User: The target is a bacterial acetyltransferase with this sequence: MQNTIIQKAVNKDLNSILEITKDALNAMKTMNFHQWDENYPNEIVFQEDIQAQELYVFKENDEILGFICINEKFKPEFYKQVIFNKNYDDKAFYLHRLAVKQNAKGKGVAQKLLNFCENFALENHKASLRADTHSKNFPMNSLFKKLDFNFCGNFDIPNYQDPFLAYEKILNQKAF

The starting design is a 63-residue minibinder: MSTLNVTQPELKMMIAISYKRFKEVKAMVEEEGTPEDKEELGILISILIILKREFDARTGGNI

Structure prediction before any mutation:
Amino acid sequence: MQNTIIQKAVNKDLNSILEITKDALNAMKTMNFHQWDENYPNEIVFQEDIQAQELYVFKENDEILGFICINEKFKPEFYKQVIFNKNYDDKAFYLHRLAVKQNAKGKGVAQKLLNFCENFALENHKASLRADTHSKNFPMNSLFKKLDFNFCGNFDIPNYQDPFLAYEKILNQKAF
Amino acid sequence: MSTLNVTQPELKMMIAISYKRFKEVKAMVEEEGTPEDKEELGILISILIILKREFDARTGGNI
């Protein structure tokens, strides 16, 4: 029986996180888009995520198979043409820096990390999850749609040739 | 909120230069670096945290 857990990342996890990040970089190159590069996200980015207790790892039998960062960062400047539900601007979590180990693709790790974030948000009295991804990151875009995230518009980041797509999931505080 | 008055290309370049130097100095410290190397490493970490926070504020929930 597989032993799985999602928990806060700790400093000893850093090398595994960096290895997964390097594999994700290579996968993005293979899919011909550049959401990340060799300089971002870097070691210091993840060290600060860990220090802030905002980075979570998915472990299976003590092996880290994926990670995600979740926090309350402000709406970014480039989001001016993105339409989020304004009633939730002060009640949202933002999702950052999700990656899954290449040999763990197909095990639903990304979906499990996103489901964890939904439950974490509800436990912390948040009303929505907000995220964005590169328009050519088709697996991530498909997963957002599968998990009932609503498309909220696109935006351009300077020096990127392709737009990013923004999503919001309104969390149902009353199922019925 | 963004507090640095730099363009996005400038920010990306600042990150790239600082991170390259960080890796170099970190290696020097690991090979019995000088007190000056250790001081530079601390400054580079502080710089990279500032730049990371600015980048995150601008790009938001980039996943």

Where does it sit?

Model: Its two helices and C-terminal tail cover a site that includes the target's acidic Glu43 and Glu48, aromatic Tyr40 and Phe78, and strand residues His96, Arg97 and Asp132. All structures and binding effects described here are computed predictions, not laboratory measurements.

User: The first trial puts asparagine in place of Gln8, which rests against the target's Phe78, Ile157 and Pro158 from helix 1. What happens?

Model: The calculation disfavors it. Asparagine only grazes the target's Pro158 and Asn159, probably because it is one carbon too short to cover the patch.

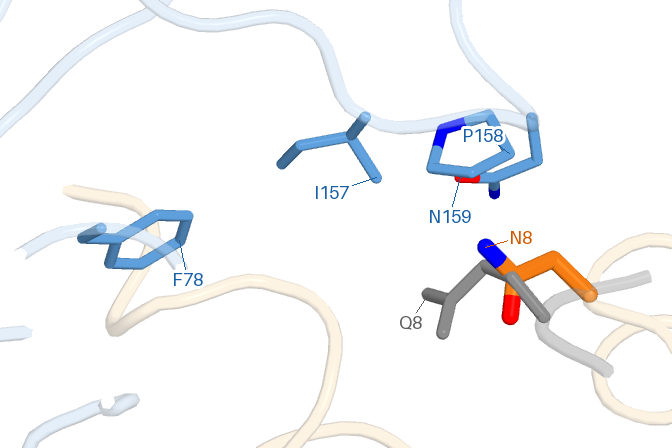
Asparagine (orange) in place of Gln8 (gray), with target residues Phe78, Ile157, Pro158 and Asn159 in blue. Throughout, dashed lines are the polar contacts of just the one model drawn; the text counts only contacts that most of the models share.

User: What about phenylalanine in place of Leu48, a helix 2 residue lying against the target's Ile44?

Model: That is expected to hurt. The ring has no reliable placement, so contacts cannot explain the result.

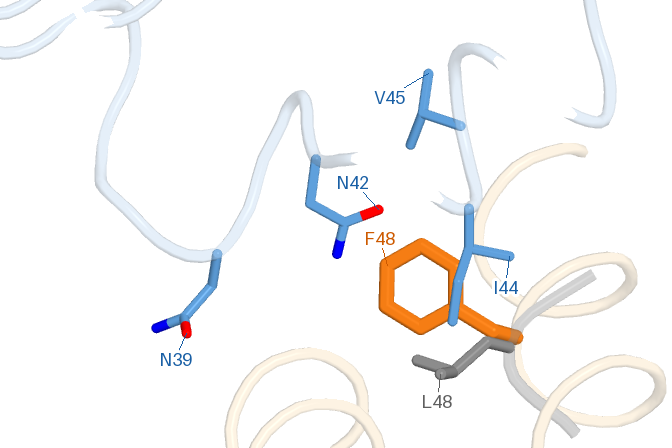
Phenylalanine in place of Leu48, with the target's Ile44 and Val45.

User: And threonine in place of Asp56? This helix 2 aspartate hydrogen-bonds to the target's Tyr40 and pairs with its Arg97, though its Asp49 is close.

Model: It is strongly disfavored by the calculation. The threonine's position is uncertain, but a neutral side chain cannot keep the salt bridge, which likely outweighs any relief from repulsion.

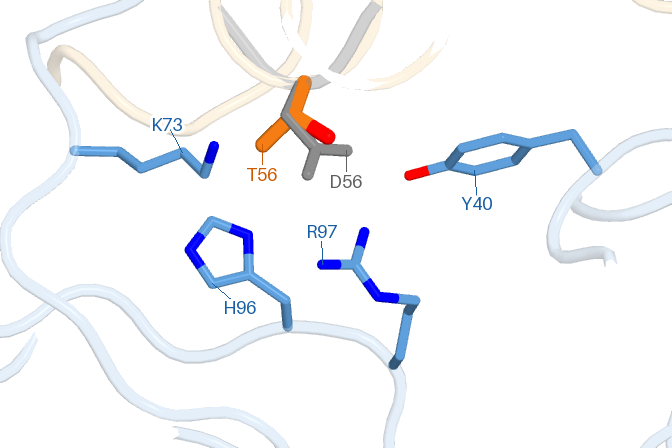
Threonine in place of Asp56, overlaid on the earlier pose, with the target's Tyr40 and Arg97.

User: How does alanine in place of Ile63 fare? This terminal isoleucine touches the target's Leu95, Leu98, Thr133 and Phe144, and its backbone bonds to the target's Gln35 and Asp132.

Model: The calculation favors it, making this the current lead. Only the backbone hydrogen bond to the target's Asp132 remains, so the contacts offer no obvious explanation. Perhaps a small residue lets the tail settle more easily.

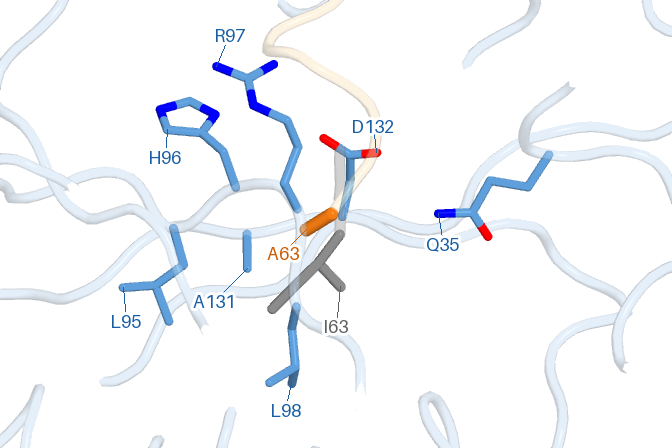
Alanine in place of Ile63, with the target's Gln35, Leu95, Leu98 and Asp132.

User: What about phenylalanine in place of Ala63, which has just that backbone bond?

Model: Against the current lead, it is expected to hurt. The ring reaches many target residues, including Leu95, Leu98, Met140 and Phe144, but the binder's Tyr19 loses its hydrogen bond to the backbone of the target's Glu43. Filling this pocket may disturb the fit elsewhere.

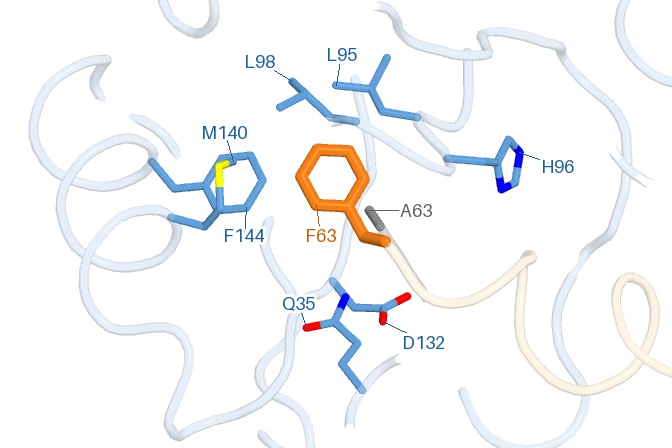
Phenylalanine in place of Ala63, with the target's Leu95, Leu98, Met140 and Phe144.

User: And tyrosine in place of Leu48, the leucine against the target's Ile44?

Model: The calculation strongly disfavors it, and gives no dependable position for the tyrosine. Both aromatic replacements fare worse than leucine, suggesting that this spot suits a smaller, aliphatic side chain.

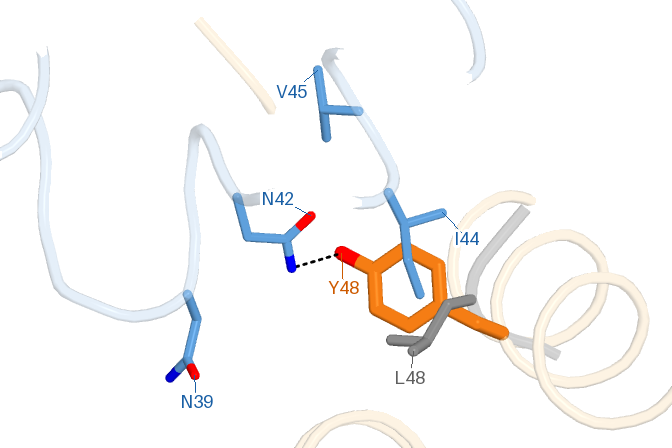
Tyrosine in place of Leu48, with the target's Asn42, Ile44 and Val45.

User: What does isoleucine in place of Gly61 do? This tail glycine only brushes the target's Tyr40, His96 and Arg97.

Model: It is expected to hurt. Isoleucine meets the target's Tyr94, Leu95 and His96, and its backbone bonds to the target's Asp132. However, the binder's Tyr19, Thr59 and Gly60 lose contacts, so the branched bulk may displace other parts of the chain.

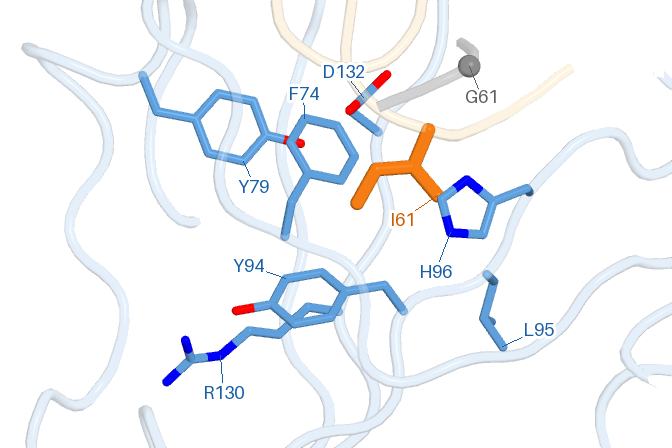
Isoleucine in place of Gly61, with the target's Tyr94, Leu95, His96 and Asp132.

User: What about glutamate in place of Gly60, whose backbone hydrogen-bonds to the target's His96?

Model: The expected harm is large. No trustworthy arrangement emerges, though the chain may need glycine's flexibility as it leaves helix 2.

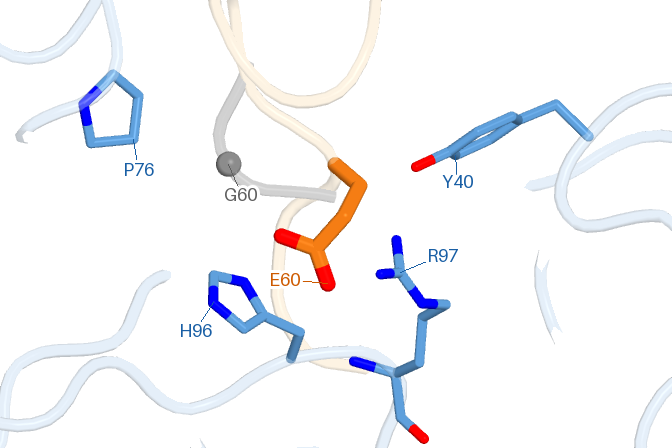
Glutamate in place of Gly60, overlaid on the earlier pose, with the target's His96 and Arg97.

User: In helix 1, how does aspartate in place of Lys12 fare? The lysine makes only glancing contact with the target's Asp37 and Tyr160.

Model: The calculation disfavors it heavily. Its new contacts are unclear, but turning a positive charge negative near the target's Asp37 plausibly creates repulsion.

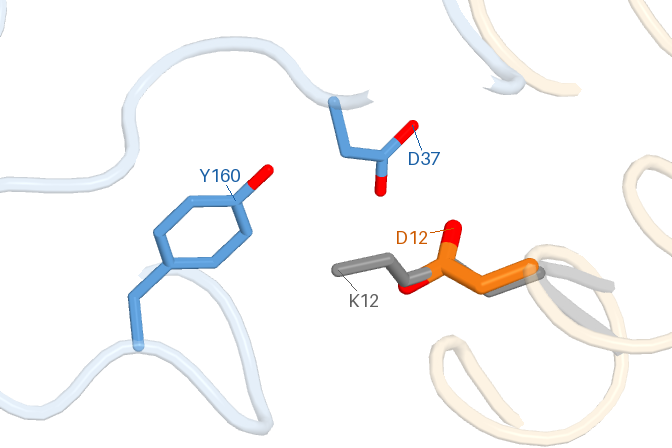
Aspartate in place of Lys12, overlaid on the earlier pose, with the target's Asp37 and Tyr160.

User: And asparagine in place of Phe22, whose ring extends from helix 1 onto the target's Glu43 and Ile44?

Model: This mutation is expected to hurt a great deal. Asparagine cannot be placed with confidence, and a small polar amide probably cannot replace the ring's broad nonpolar surface.

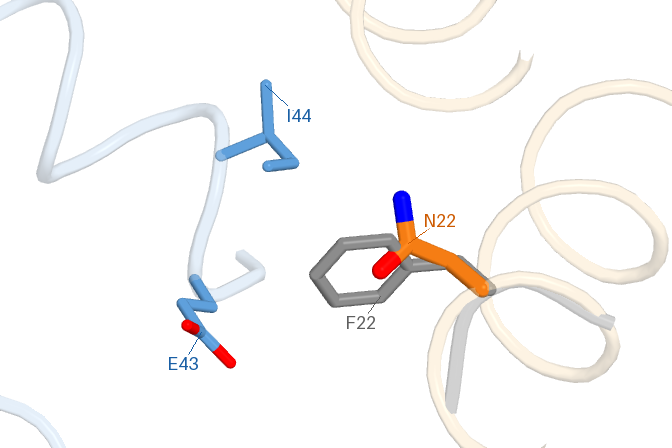
Asparagine in place of Phe22, overlaid on the earlier pose, with the target's Glu43 and Ile44.

User: What about aspartate in place of Gln8, which touches the target's Ile157 and Pro158 in the current lead?

Model: It is strongly disfavored by the calculation, and its geometry is unresolved. Aspartate is short like asparagine and also brings a charge to a largely nonpolar patch, which may add to the penalty.

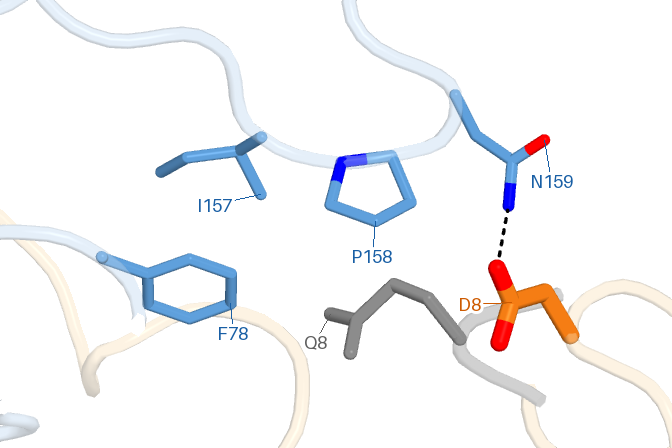
Aspartate in place of Gln8, with the target's Phe78, Ile157 and Pro158.

User: How about glutamate in place of Ile45, another helix 2 residue against the target's Ile44?

Model: It is expected to make little difference, so the current lead stays. Glutamate only skims the target's Ile44, suggesting that the original contact contributes little.

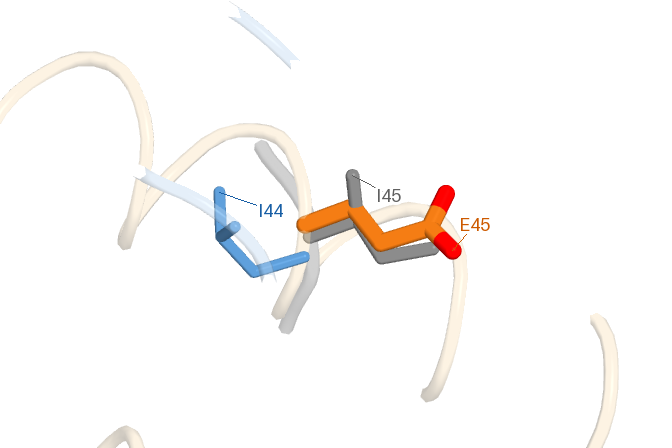
Glutamate in place of Ile45, with the target's Ile44.

User: And tyrosine in place of Lys52? This helix 2 lysine touches the target's Val45 and forms salt bridges with its Glu48 and Asp49, while lying near its Lys73 and Arg97.

Model: That is expected to help, and it joins Ala63 in the current lead. Tyrosine nestles among the target's Asn39, Tyr40, Asn42, Ile44 and Val45, hydrogen-bonding to that Asn42 and the Asn39 backbone. The binder's Ile15 and Ala16 lose touch with the target's Asn39, and the binder's Tyr19 now bonds to the side chain of the target's Glu43. Broader packing and less repulsion between positive charges likely repay the lost salt bridges.

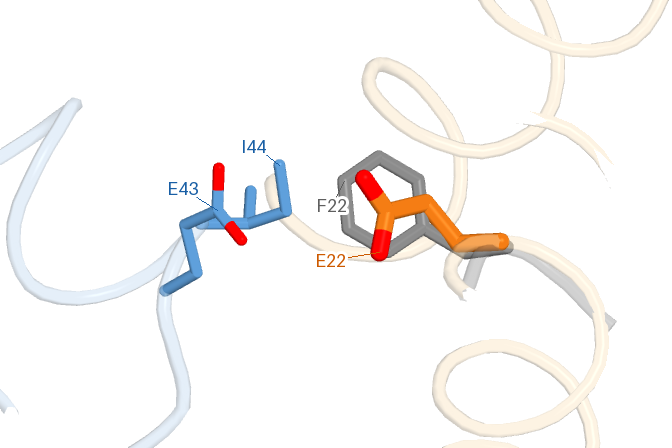
Glutamate in place of Phe22, overlaid on the earlier pose, with the target's Glu43 and Ile44.

User: Between the Ile45 and Lys52 trials comes glutamate in place of Phe22, the ring against the target's Glu43 and Ile44. How does it compare with the lead of that point, which still has Lys52?

Model: The calculation strongly disfavors it, so it is not carried into the Tyr52 design. Its placement is uncertain, but it removes the ring, as asparagine does, and may also repel the target's Glu43.

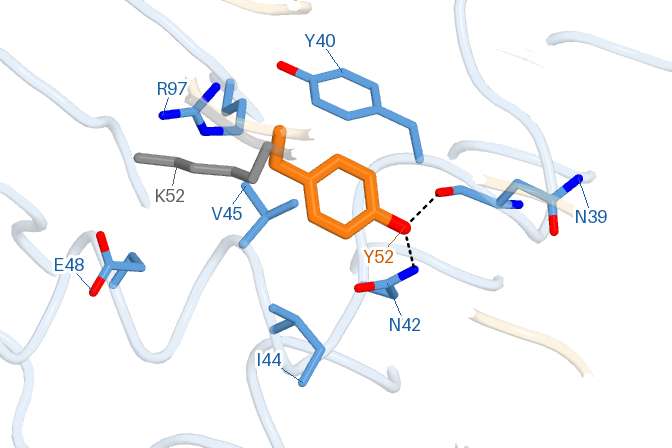
Tyrosine in place of Lys52, with the target's Asn39, Tyr40, Asn42, Ile44 and Val45.

User: From the current lead with Tyr52, what does asparagine in place of Lys26 do? This helix 1 lysine forms a salt bridge with the target's Glu43.

Model: It is disfavored by the calculation. Asparagine keeps no lasting contact with the target, probably lacking both the reach and the charge.

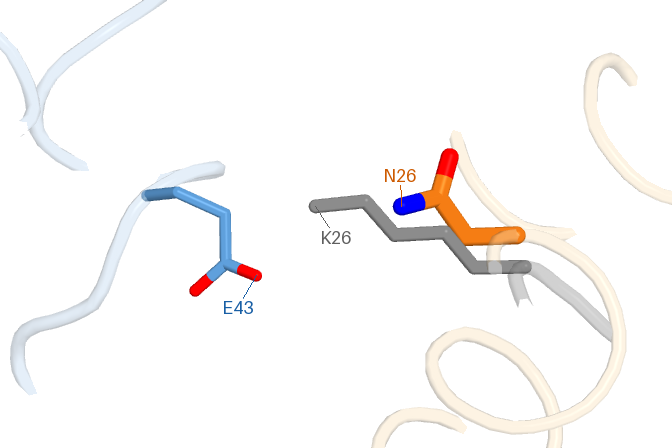
Asparagine in place of Lys26, with the target's Glu43.

User: What about glutamate in place of Asp56 together with serine in place of Gly61? The aspartate bonds to the target's Tyr40 and Arg97, and the glycine backbone to that same tyrosine.

Model: The calculation favors the pair, and both enter the current lead. Glutamate keeps the aspartate's bonds and also leans on the target's Tyr40. Serine forms hydrogen bonds with the target's Leu95, His96 and Asp132. The binder's Asn62 trades a backbone bond with the target's Arg97 for bonds to its Gln35, Trp36 and Asp132. A longer acid and a better anchored tail could each contribute, but neither mutation is tested alone.

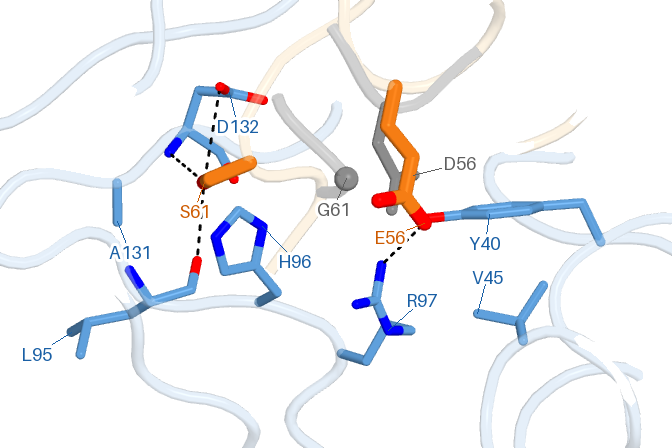
Glutamate in place of Asp56 and serine in place of Gly61, with the target's Tyr40, His96, Arg97 and Asp132.

User: And phenylalanine in place of Ala57, which shares a backbone hydrogen bond with the target's Glu77 from helix 2?

Model: It is expected to hurt. The ring meets the target's Pro76 and the binder's Ala63 gains backbone bonds, but the binder's Glu56 and Arg58 lose their bonds to the target's Tyr40 and Glu77, respectively. The bulk may nudge this end of the helix out of position.

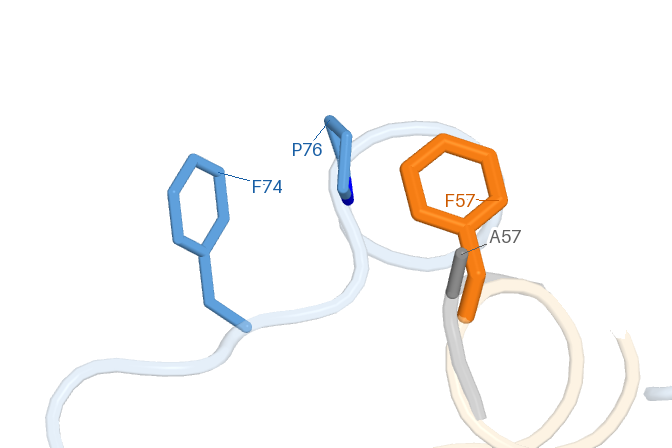
Phenylalanine in place of Ala57, with the target's Phe74 and Pro76.

User: How about isoleucine in place of Arg58 with methionine in place of Gly60? The helix 2 arginine lies along the target's Glu77 and Phe78, with a salt bridge to one and a backbone bond to the other. The glycine just grazes the target's Pro76, Tyr79 and Asp132.

Model: The pair is strongly disfavored by the calculation. The binder shifts, with isoleucine scarcely reaching the target's Phe78 and Ile157, and methionine engaging its Lys75. Losing the arginine's bonds, the glycine's flexibility or both could be responsible.

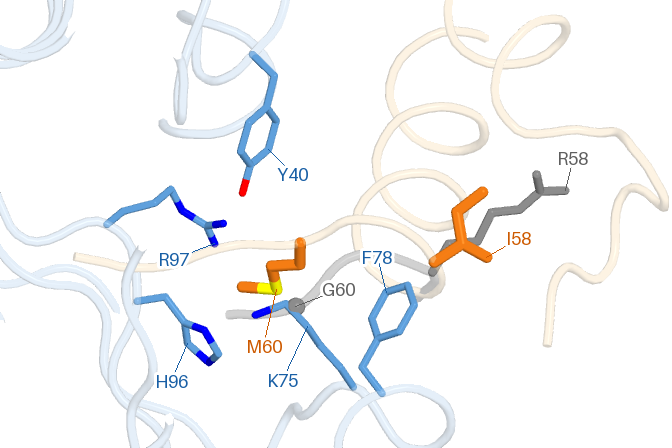
Isoleucine in place of Arg58 and methionine in place of Gly60, with the old binder overlaid on the new pose and the target's Lys75 and Phe78.

User: What does phenylalanine in place of Thr59 do? This helix 2 threonine rests on the target's Ile157.

Model: It is expected to hurt considerably. The ring only brushes the target's Lys75, Phe78 and Ile157, while the binder's Glu56 loses its hold on the target's Tyr40. A large side chain probably fits poorly here and unsettles its neighbors.

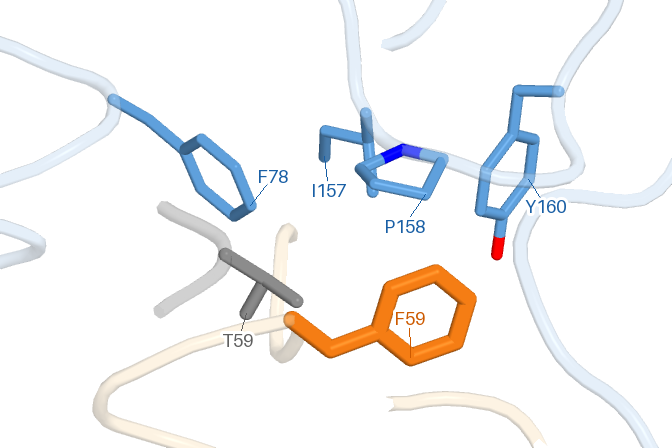
Phenylalanine in place of Thr59, with the target's Phe78, Ile157 and Pro158.

User: Which design comes out best overall?

Model: It is the one with tyrosine in place of Lys52, glutamate in place of Asp56, serine in place of Gly61 and alanine in place of Ile63. The calculation strongly favors it over the start and predicts its interface with confidence.

Its sequence is: MSTLNVTQPELKMMIAISYKRFKEVKAMVEEEGTPEDKEELGILISILIILYREFEARTGSNA

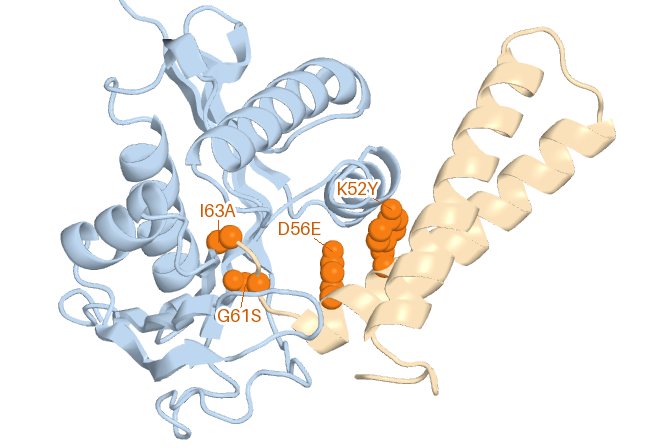
The whole final complex, with the target pale blue, the binder pale orange and the side chains that differ from the start as orange spheres.

User: What does this target want from a binder?

Model: On helix 1, the predictions favor glutamine's reach at position 8, an aromatic ring at 22 against the target's Glu43 and Ile44, and lysines at 12 and 26 near the target's acids. On helix 2, they favor leucine at 48, tyrosine at 52 for packing and hydrogen bonds, and an acid at 56 facing the target's Tyr40 and Arg97. In the tail, they favor small residues: glycine at 60, serine at 61 and alanine at 63. The support for the binder's Ser61, for glutamate over aspartate at 56, and for keeping its Arg58 comes only from paired mutations.

The predictions argue against aromatic rings at binder positions 48, 57, 59 and 63, branched bulk at 61, and acids at 8, 12, 22 and 60, although 45 tolerates glutamate. Extra contacts at one position are not expected to help reliably when they loosen the interface elsewhere.